# Mutating a helical minibinder against a bacterial response regulatory domain

The surface covered by the binder is made up of one helix and a neighbouring loop of a bacterial response regulatory domain-containing protein. The helix carries methionine, leucine and phenylalanine side chains among glutamates, and the loop adds an isoleucine and a glycine. The binder is a helical protein of 66 residues.

Target sequence: MPRVLIVDDNLMNLELVSFLLEADGIEVVSVPDAHSALRDIRSFQPELILMDIQLPDIDGLTLTRQLKADPSTRHMAVVAFTAYAMKGDEARMLEAGCDGYIAKPIEIGSFTKTIRNHLAKNRSHT

Starting binder sequence: MTKEEKKERKKALKTIYKSDPEYFLAIIRDLKENNPDMFEELAEILLEVVEESDEGDLEAYEIISN

Co-folded model of the target and the binder:
């Protein structure tokens, strides 16, 4: 069963992501901030992290850089979850090590497929 | 589905419906069209959410019941 962790301080986003992915047979842990994420990443060992860039405590790109620098977590896919995908934002996400991004608001018909595609890409190493 | 799973899914659906009823309608339409087995499994929970949260929401009730 794939394991996904979402970091987002918006309760509706947490509940929506959990509902959609669990309905497709994906195990989900949801956390509201970066400090909770760091704790639960170790115990849950997600394959993919859906990372809200605009977190209240630590910038999500800063957290992404930390995860990619650490040998114990760098294998985890990090997909940025953002309200804006402006021209400069994509470059910042790539430089931080993000494996992709998903724009808010969530599009119901495509969200789960997008997550599945990232999971499959992460599992198939070149 | 376990009692705990049913409770968690109902809680999530209530939160979604309260926050954005149009999102809730999009979810139930997508399930009905693209995952009818899951839709049938959740039908009772979906009706409970609609009935407990918004009396007279005929659009949601009609989608679930038809």
């Amino acid at each position: 069963m794939p394991r996904v962790l979402i970091v987002d301080d918006n309760l509706m986003n947490l509940e929506l992501v959990s509902f959609l992915l669990e309905a497709d047979g994906i195990e989900v842990v949801s956390v509201p901030d970066a400090h909770s994420a760091l704790r639960d990443i170790r115990s849950f060992q997600p394959e993919l992290i859906l990372m809200d860039i605009q977190l209240p405590d630590i910038d999500g790109l800063t957290l992404t850089r930390q995860l990619k620098a650490d040998p114990s977590t760098r294998h985890m896919a990090v997909v940025a979850f953002t309200a804006y995908a402006m021209k400069g934002d994509e470059a910042r996400m790539l430089e931080a090590g993000c494996d992709g991004y998903i724009a808010k608001p969530i599009e119901i018909g495509s969200f789960t497929k997008t997550i599945r595609n990232h999971l499959a890409k992460n599992r198939s190493h070149t | 589905m376990t009692k705990e799973e049913k409770k968690e899914r109902k809680k999530a659906l209530k939160t979604i419906y309260k926050s954005d009823p149009e999102y809730f309608l999009a979810i139930i339409r997508d399930l009905k069209e693209n995952n009818p087995d899951m839709f049938e499994e959740l039908a009772e929970i979906l009706l409970e959410v609609v009935e407990e949260s918004d009396e007279g929401d005929l659009e949601a009730y009609e989608i679930i019941s038809n």

All structures and outcomes here are computer predictions, and none is a measurement of binding. Each variant is built on and compared with the best design so far, called the template. Mutations are always in the binder.

## 1. Ser19→Lys + Met38→Glu

Ser19→Lys + Met38→Glu ranks worse than the starting design, which remains the template. The pair adds charges to binder helices 1 and 3. Neither design can be placed reliably on the target, so contacts offer no explanation.

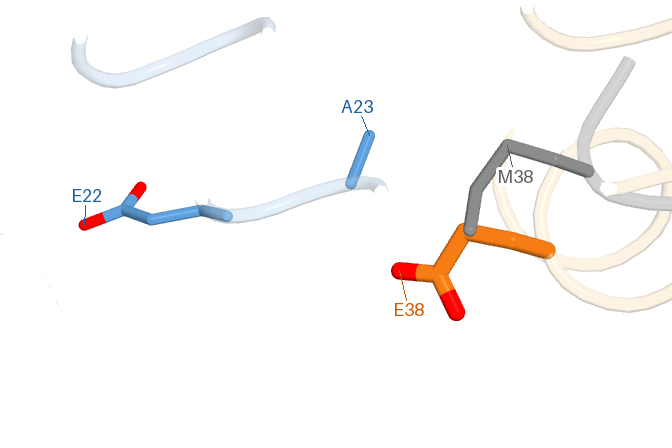
Met38→Glu is shown with target Glu22 and Ala23, with the old side chain gray, the new one orange and target residues blue. Throughout, dashed lines are the polar contacts of just the one model drawn; the description keeps to bonds found in a majority of the models.

## 2. Ala12→Val

Ala12→Val is predicted to be damaging and is dropped. Valine is branched at its β-carbon and generally suits a helix less well than alanine, which may matter in helix 1. With both placements uncertain, the cause stays open.

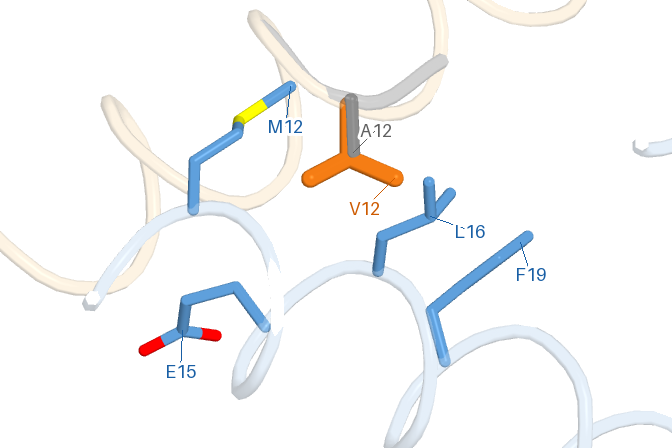
Ala12→Val is shown with target Met12, Glu15, Leu16 and Phe19, the old binder laid onto the new pose.

## 3. Tyr23→Asn + Leu46→Met

Tyr23→Asn + Leu46→Met ranks better and becomes the template. The binder now takes a defined position, with Asn23 in helix 2 against target Ile108. Met46 in helix 3 makes no consistent contact with the target. Removing the bulky tyrosine may let helix 2 approach, although the two effects are not separated.

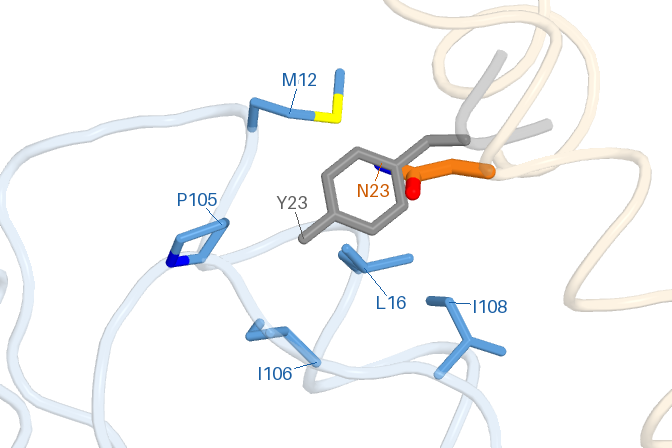
Tyr23→Asn is shown with target Met12, Leu16 and Ile108.

## 4. Ile16→Tyr + Ala26→Asp

Ile16→Tyr + Ala26→Asp ranks far worse and is discarded. In the template, Ile16 of helix 1 lies against target Leu16 and Phe19, and Ala26 of helix 2 meets target Ile108. The variant has no reliable placement. A large ring and a charge could each disturb these nonpolar contacts.

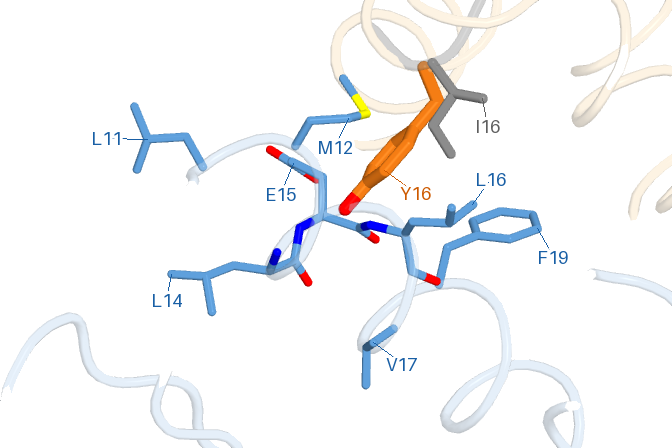
Ile16→Tyr is shown with target Glu15, Leu16 and Phe19, the variant laid onto the earlier design's pose.

## 5. Ala12→Gly + Ala26→Ile

Ala12→Gly + Ala26→Ile is predicted to be strongly damaging, so the template stands. Binder Ala12 only grazes target Glu15 and Phe19, while Ala26 rests on Ile108, and the variant loses this defined arrangement. Glycine may loosen helix 1, or isoleucine may need more room than the target loop allows.

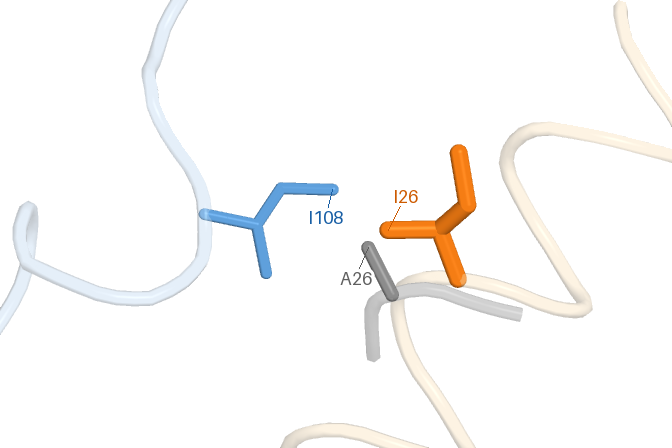
Ala26→Ile is shown with target Ile108.

## 6. Arg9→Leu + Ile27→Leu

Arg9→Leu + Ile27→Leu also ranks far worse and is not kept. The template's Arg9 in helix 1 lies along target Phe19, and Ile27 in helix 2 touches target Leu16, Phe19 and Ile108. The variant's position is uncertain. Leucine keeps the size of isoleucine but branches differently, so the cause could be poor shape at position 27, loss of the arginine, or both.

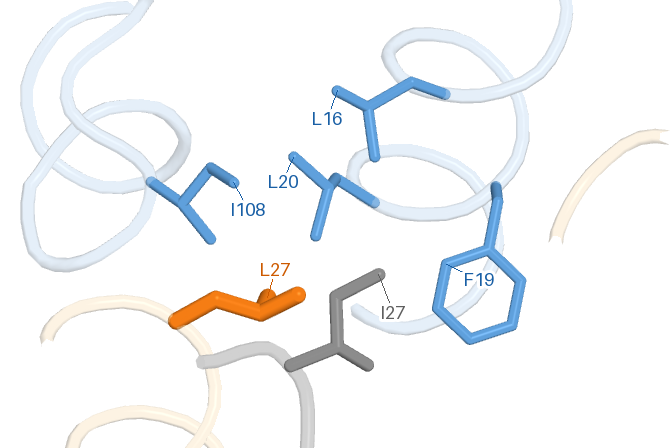
Ile27→Leu is shown with target Leu16, Phe19, Leu20 and Ile108.

## 7. Thr15→Phe + Met38→Trp

Thr15→Phe + Met38→Trp is predicted to be tolerated, ranking about level with the template, which is retained. Binder Thr15 touches target Glu15, and phenylalanine reaches Leu11 and Met12 as well. In helix 3, tryptophan extends the methionine's contact with target Ala23 to Phe19 and Glu22.

Elsewhere, binder Arg9 gains a salt bridge to target Glu22, while Ile16 loses contact with Phe19. Both mutated positions appear to have room for rings, but the extra contact brings no net benefit.

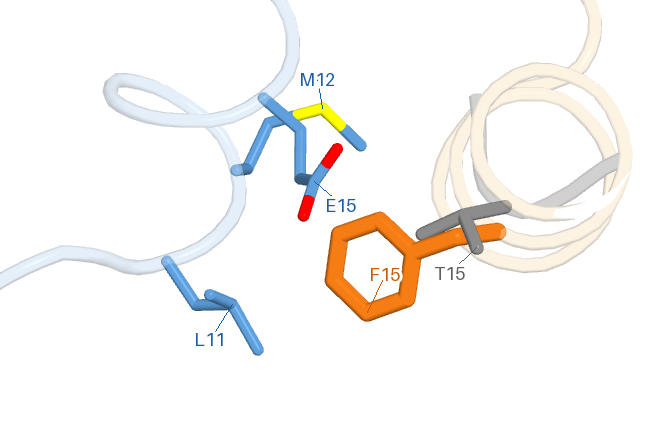
Thr15→Phe is shown with target Leu11, Met12 and Glu15.

## 8. Ala12→Asn + Asn23→Thr

Ala12→Asn + Asn23→Thr is predicted to be strongly advantageous, and both mutations are carried forward. Where alanine made only slight contact, Asn12 hydrogen-bonds to target Glu15 and sits against Phe19. Thr23 keeps the contact with target Ile108 and adds Met12 and Leu16. An amide suits a carboxylate partner, and threonine's methyl group suits nonpolar neighbours, so either change may contribute.

Binder Arg9 and Lys11 also form salt bridges with target Glu22 and Glu15, respectively. Less favorably, binder Glu8 comes close to the like-charged Glu15, and Ile16 moves off Phe19.

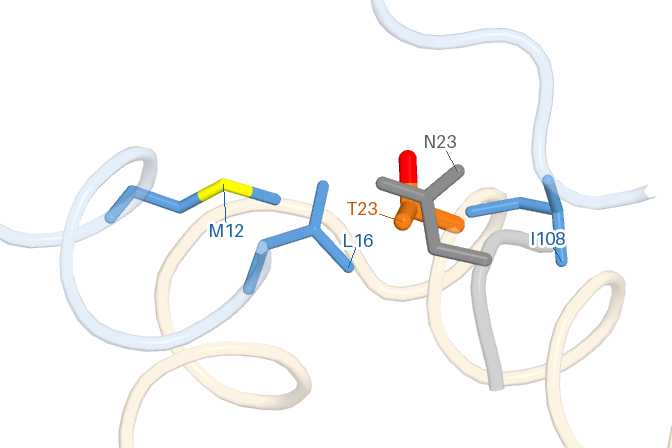
Asn23→Thr is shown with target Met12, Leu16 and Ile108.

## 9. Leu31→Tyr

Leu31→Tyr on its own ranks far worse and is rejected. Leu31 in helix 2 contacts target Phe19, and with tyrosine the binder no longer settles in a defined position. The space beside Phe19 probably cannot take a longer, rigid side chain with a polar tip.

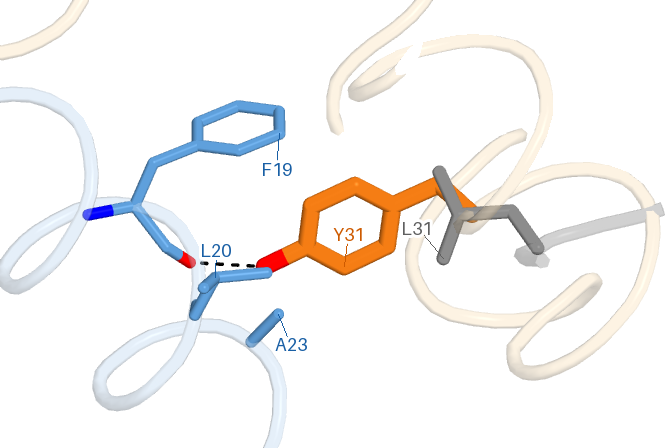
Leu31→Tyr is shown with target Phe19, Leu20 and Ala23.

## 10. Leu13→Phe + Leu42→Trp

Leu13→Phe + Leu42→Trp is predicted to be severely damaging, leaving the template unchanged. The two leucines, from helices 1 and 3, both meet target Phe19. The variant cannot be placed with confidence, perhaps because the larger rings crowd that residue or disturb the binder's own core.

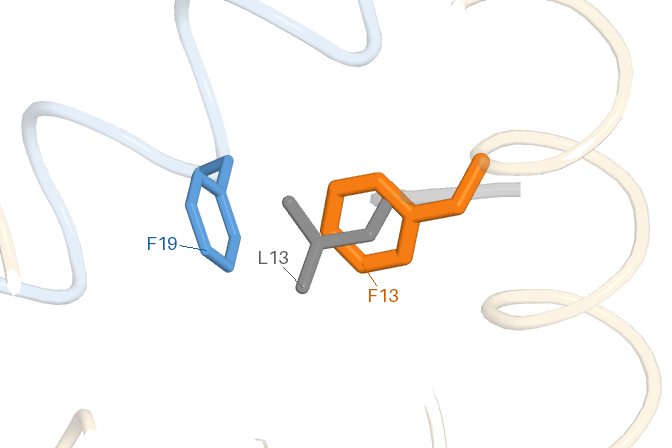
Leu13→Phe is shown with target Phe19.

## 11. Leu13→Phe + Ser19→Asn

Leu13→Phe + Ser19→Asn ranks far worse and is set aside. In the template, Leu13 touches target Phe19 and Ser19 of helix 1 touches target Met12. The variant has no dependable placement. Two poor results now share Phe13, which casts suspicion on it, though neither tests it alone.

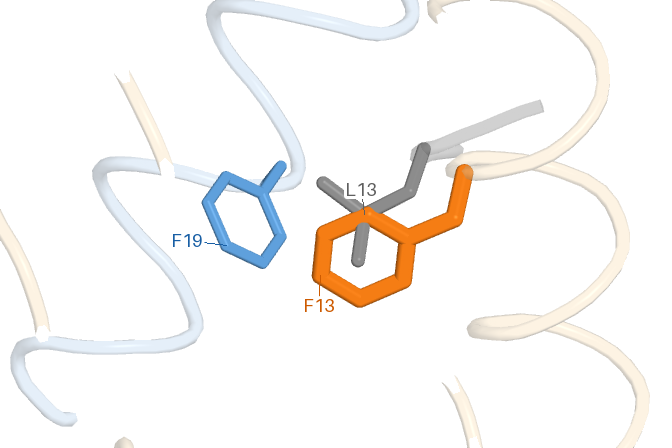
Leu13→Phe is shown with target Phe19.

## 12. Ile16→Trp + Thr23→Tyr

Ile16→Trp + Thr23→Tyr ranks far below the template and is dropped. Binder Ile16 lies against target Glu15 and Leu16, and Thr23 against Met12, Leu16 and Ile108. With the rings present, the binder's position becomes uncertain, as it was in every earlier design with Tyr23. Either ring may be too large for this stretch of the interface.

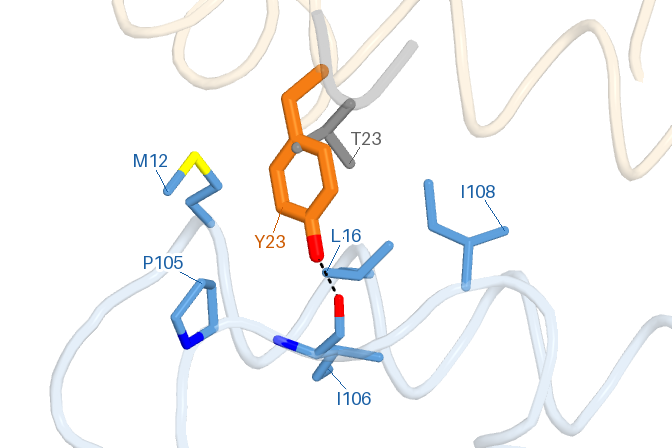
Thr23→Tyr is shown with target Met12, Leu16 and Ile108.

## 13. Asp30→Tyr

Asp30→Tyr is predicted to be strongly damaging and is not adopted. Asp30 in helix 2 touches target Ile108, and tyrosine adds Gly109. However, binder Arg9 loses both its contact with target Phe19 and its salt bridge to Glu22. The ring may shift the binder, gaining a little at the loop at a greater cost along the target helix.

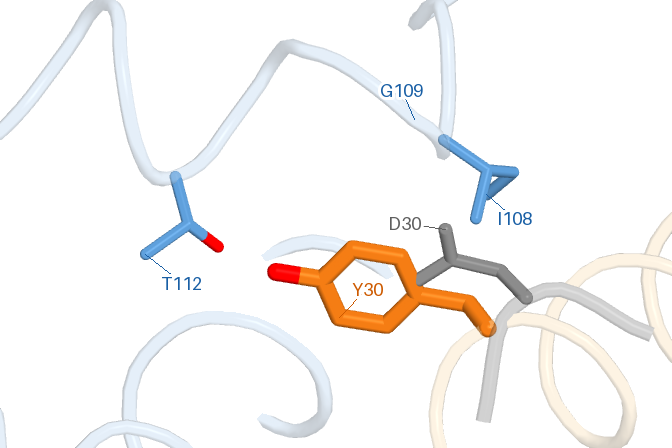
Asp30→Tyr is shown with target Ile108, Gly109 and Thr112.

## 14. Arg9→Asn + Asn12→Leu

Arg9→Asn + Asn12→Leu ranks far worse, and the template holds. The pair removes the salt bridge to target Glu22, the hydrogen bond to Glu15 and both residues' contacts with Phe19. The binder adopts a different orientation, with Asn9 hydrogen-bonded to target Asn10 and Leu12 against target Met12 and Leu16. The lost polar pairings may help fix the binder's position along the helix.

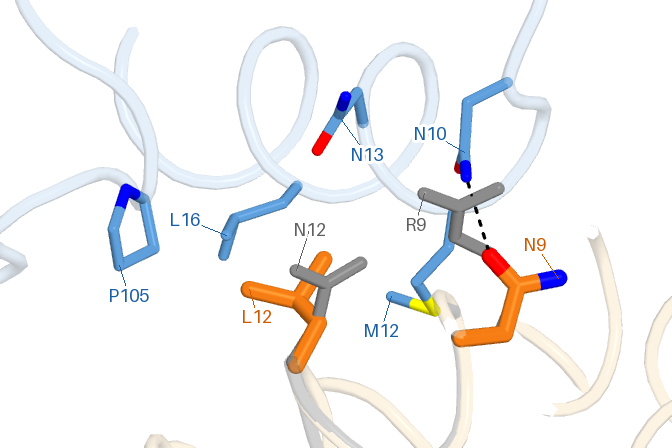
Arg9→Asn + Asn12→Leu is shown with target Asn10, Met12 and Leu16, the old binder laid onto the new pose.

## 15. Ile27→Val

Ile27→Val is predicted to be advantageous and gives the new template. Valine keeps the contacts with target Phe19 and Ile108 but gives up Leu16. Binder Ile16 trades target Glu15 for Met12, and Asn35, in a binder loop, gains a hydrogen bond to the backbone of target Ala23. Removing one carbon while keeping the β-branch may let the binder seat more snugly.

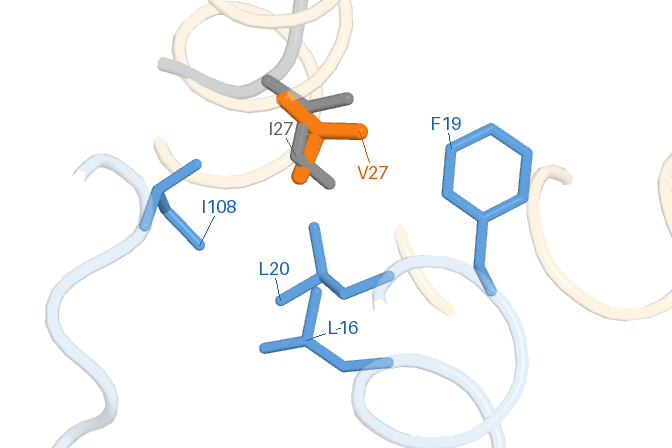
Ile27→Val is shown with target Leu16, Phe19, Leu20 and Ile108.

## 16. Glu8→Arg + Ser19→Asp

Glu8→Arg + Ser19→Asp ranks worse and is not carried forward. Arg8 in helix 1 replaces a like-charge approach to target Glu15 with a salt bridge to Glu22, which looks favorable. Asp19 keeps serine's contact with target Met12. A charge beside that nonpolar residue may outweigh the new salt bridge, but the contacts do not settle the cause.

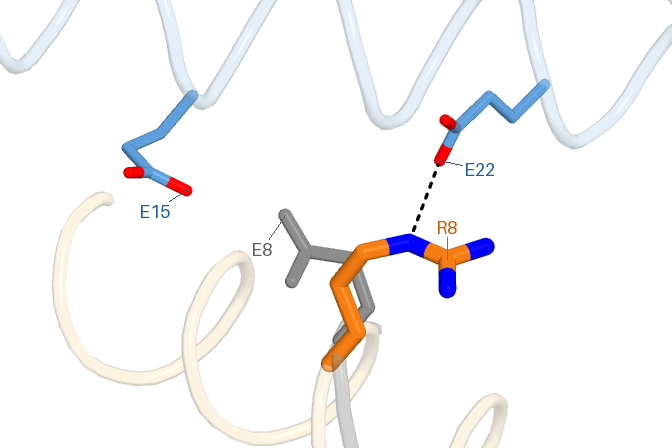
Glu8→Arg is shown with target Glu15 and Glu22.

## 17. Asn12→Leu + Val27→Ile

Asn12→Leu + Val27→Ile is predicted to be highly damaging and is discarded. Leu12 still touches target Glu15 and Phe19 but cannot form the hydrogen bond, and Ile27 contacts only Ile108. Binder Lys11 loses its salt bridge to Glu15, Leu13 leaves Phe19, and Arg9 no longer lies against Glu22. New contacts from binder Thr15 to target Met12 and from Thr23 to Ile108 do not compensate.

Reversing the gain from valine probably explains part of the drop, and its large size suggests that Asn12 matters too.

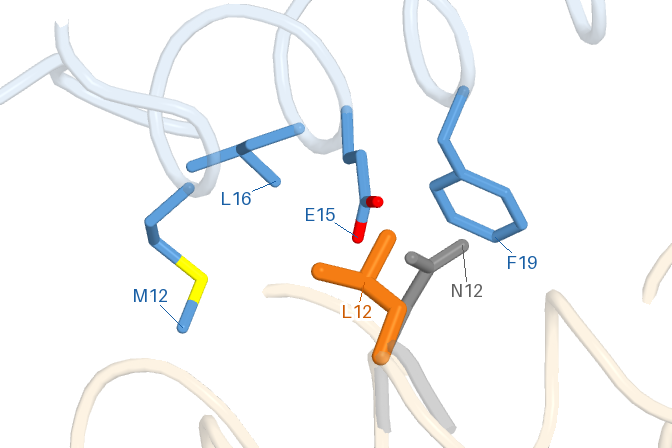
Asn12→Leu is shown with target Met12, Glu15, Leu16 and Phe19, the old binder laid onto the new pose.

## 18. Thr15→Val + Thr23→Val

Thr15→Val + Thr23→Val is predicted to be tolerated, with essentially no change in rank, so the template stays. Each mutation swaps a hydroxyl for a methyl group. Val15 keeps the contacts with target Leu11 and Glu15, and Val23 keeps target Leu16, although both Val23 and binder Ile16 lose Met12. Neither hydroxyl appears essential.

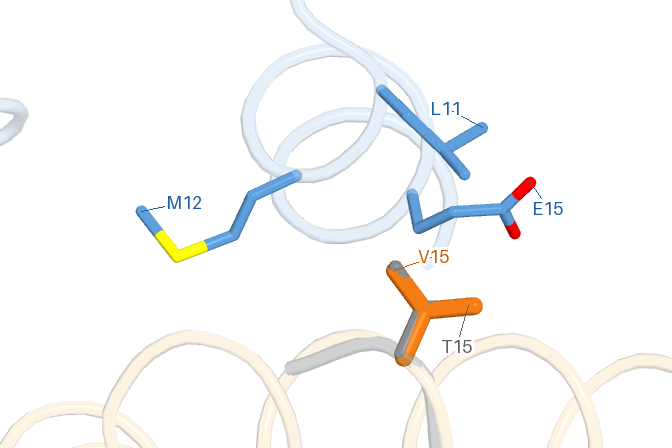
Thr15→Val is shown with target Leu11, Met12 and Glu15.

## The best design and what the target favors

The best design is variant 15, which differs from the start by Ala12→Asn + Tyr23→Thr + Ile27→Val + Leu46→Met. It ranks far better than the starting design and has a confidently predicted interface.

Final binder sequence: MTKEEKKERKKNLKTIYKSDPETFLAVIRDLKENNPDMFEELAEIMLEVVEESDEGDLEAYEIISN

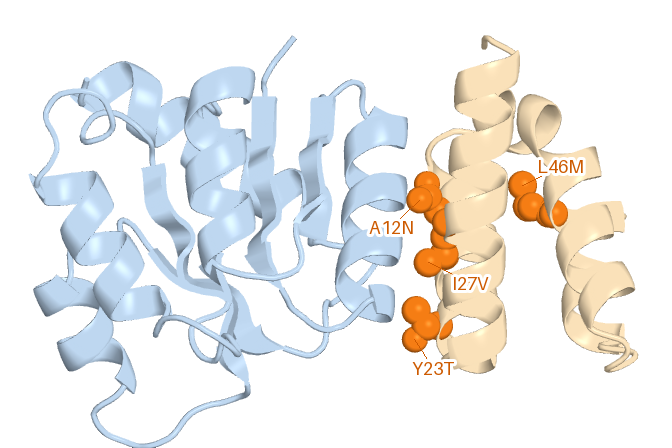
The whole final complex is shown with the target pale blue, the binder pale orange and the side chains that differ from the start as orange spheres.

The predictions favor compact aliphatic side chains around target Phe19, supplied by binder Leu13, Val27, Leu31 and Leu42. Binder Ile16, Ser19 and Thr23 cover target Met12, with Ile16 and Thr23 also reaching Leu16, while Ala26, Val27 and Asp30 meet Ile108. Valine is preferred to isoleucine at position 27, and either threonine or valine appears to suit position 23.

Along the target's glutamates, the predictions favor hydrogen-bond donors and positive charges: binder Asn12 and Lys11 for Glu15, and Arg9 for Glu22. Every variant that replaces Arg9 or Asn12 ranks far worse, though always with a second mutation present.

The main thing the predictions disfavor is added bulk in closely fitted positions. Tyrosine at binder position 30 or 31 is damaging on its own, and rings at 13, 16, 23 and 42 are suspect from paired changes. Introducing aspartate at 19 or 26, beside nonpolar target residues, is suspect on the same basis. Positions 15 and 38 accept large rings, but without a predicted gain.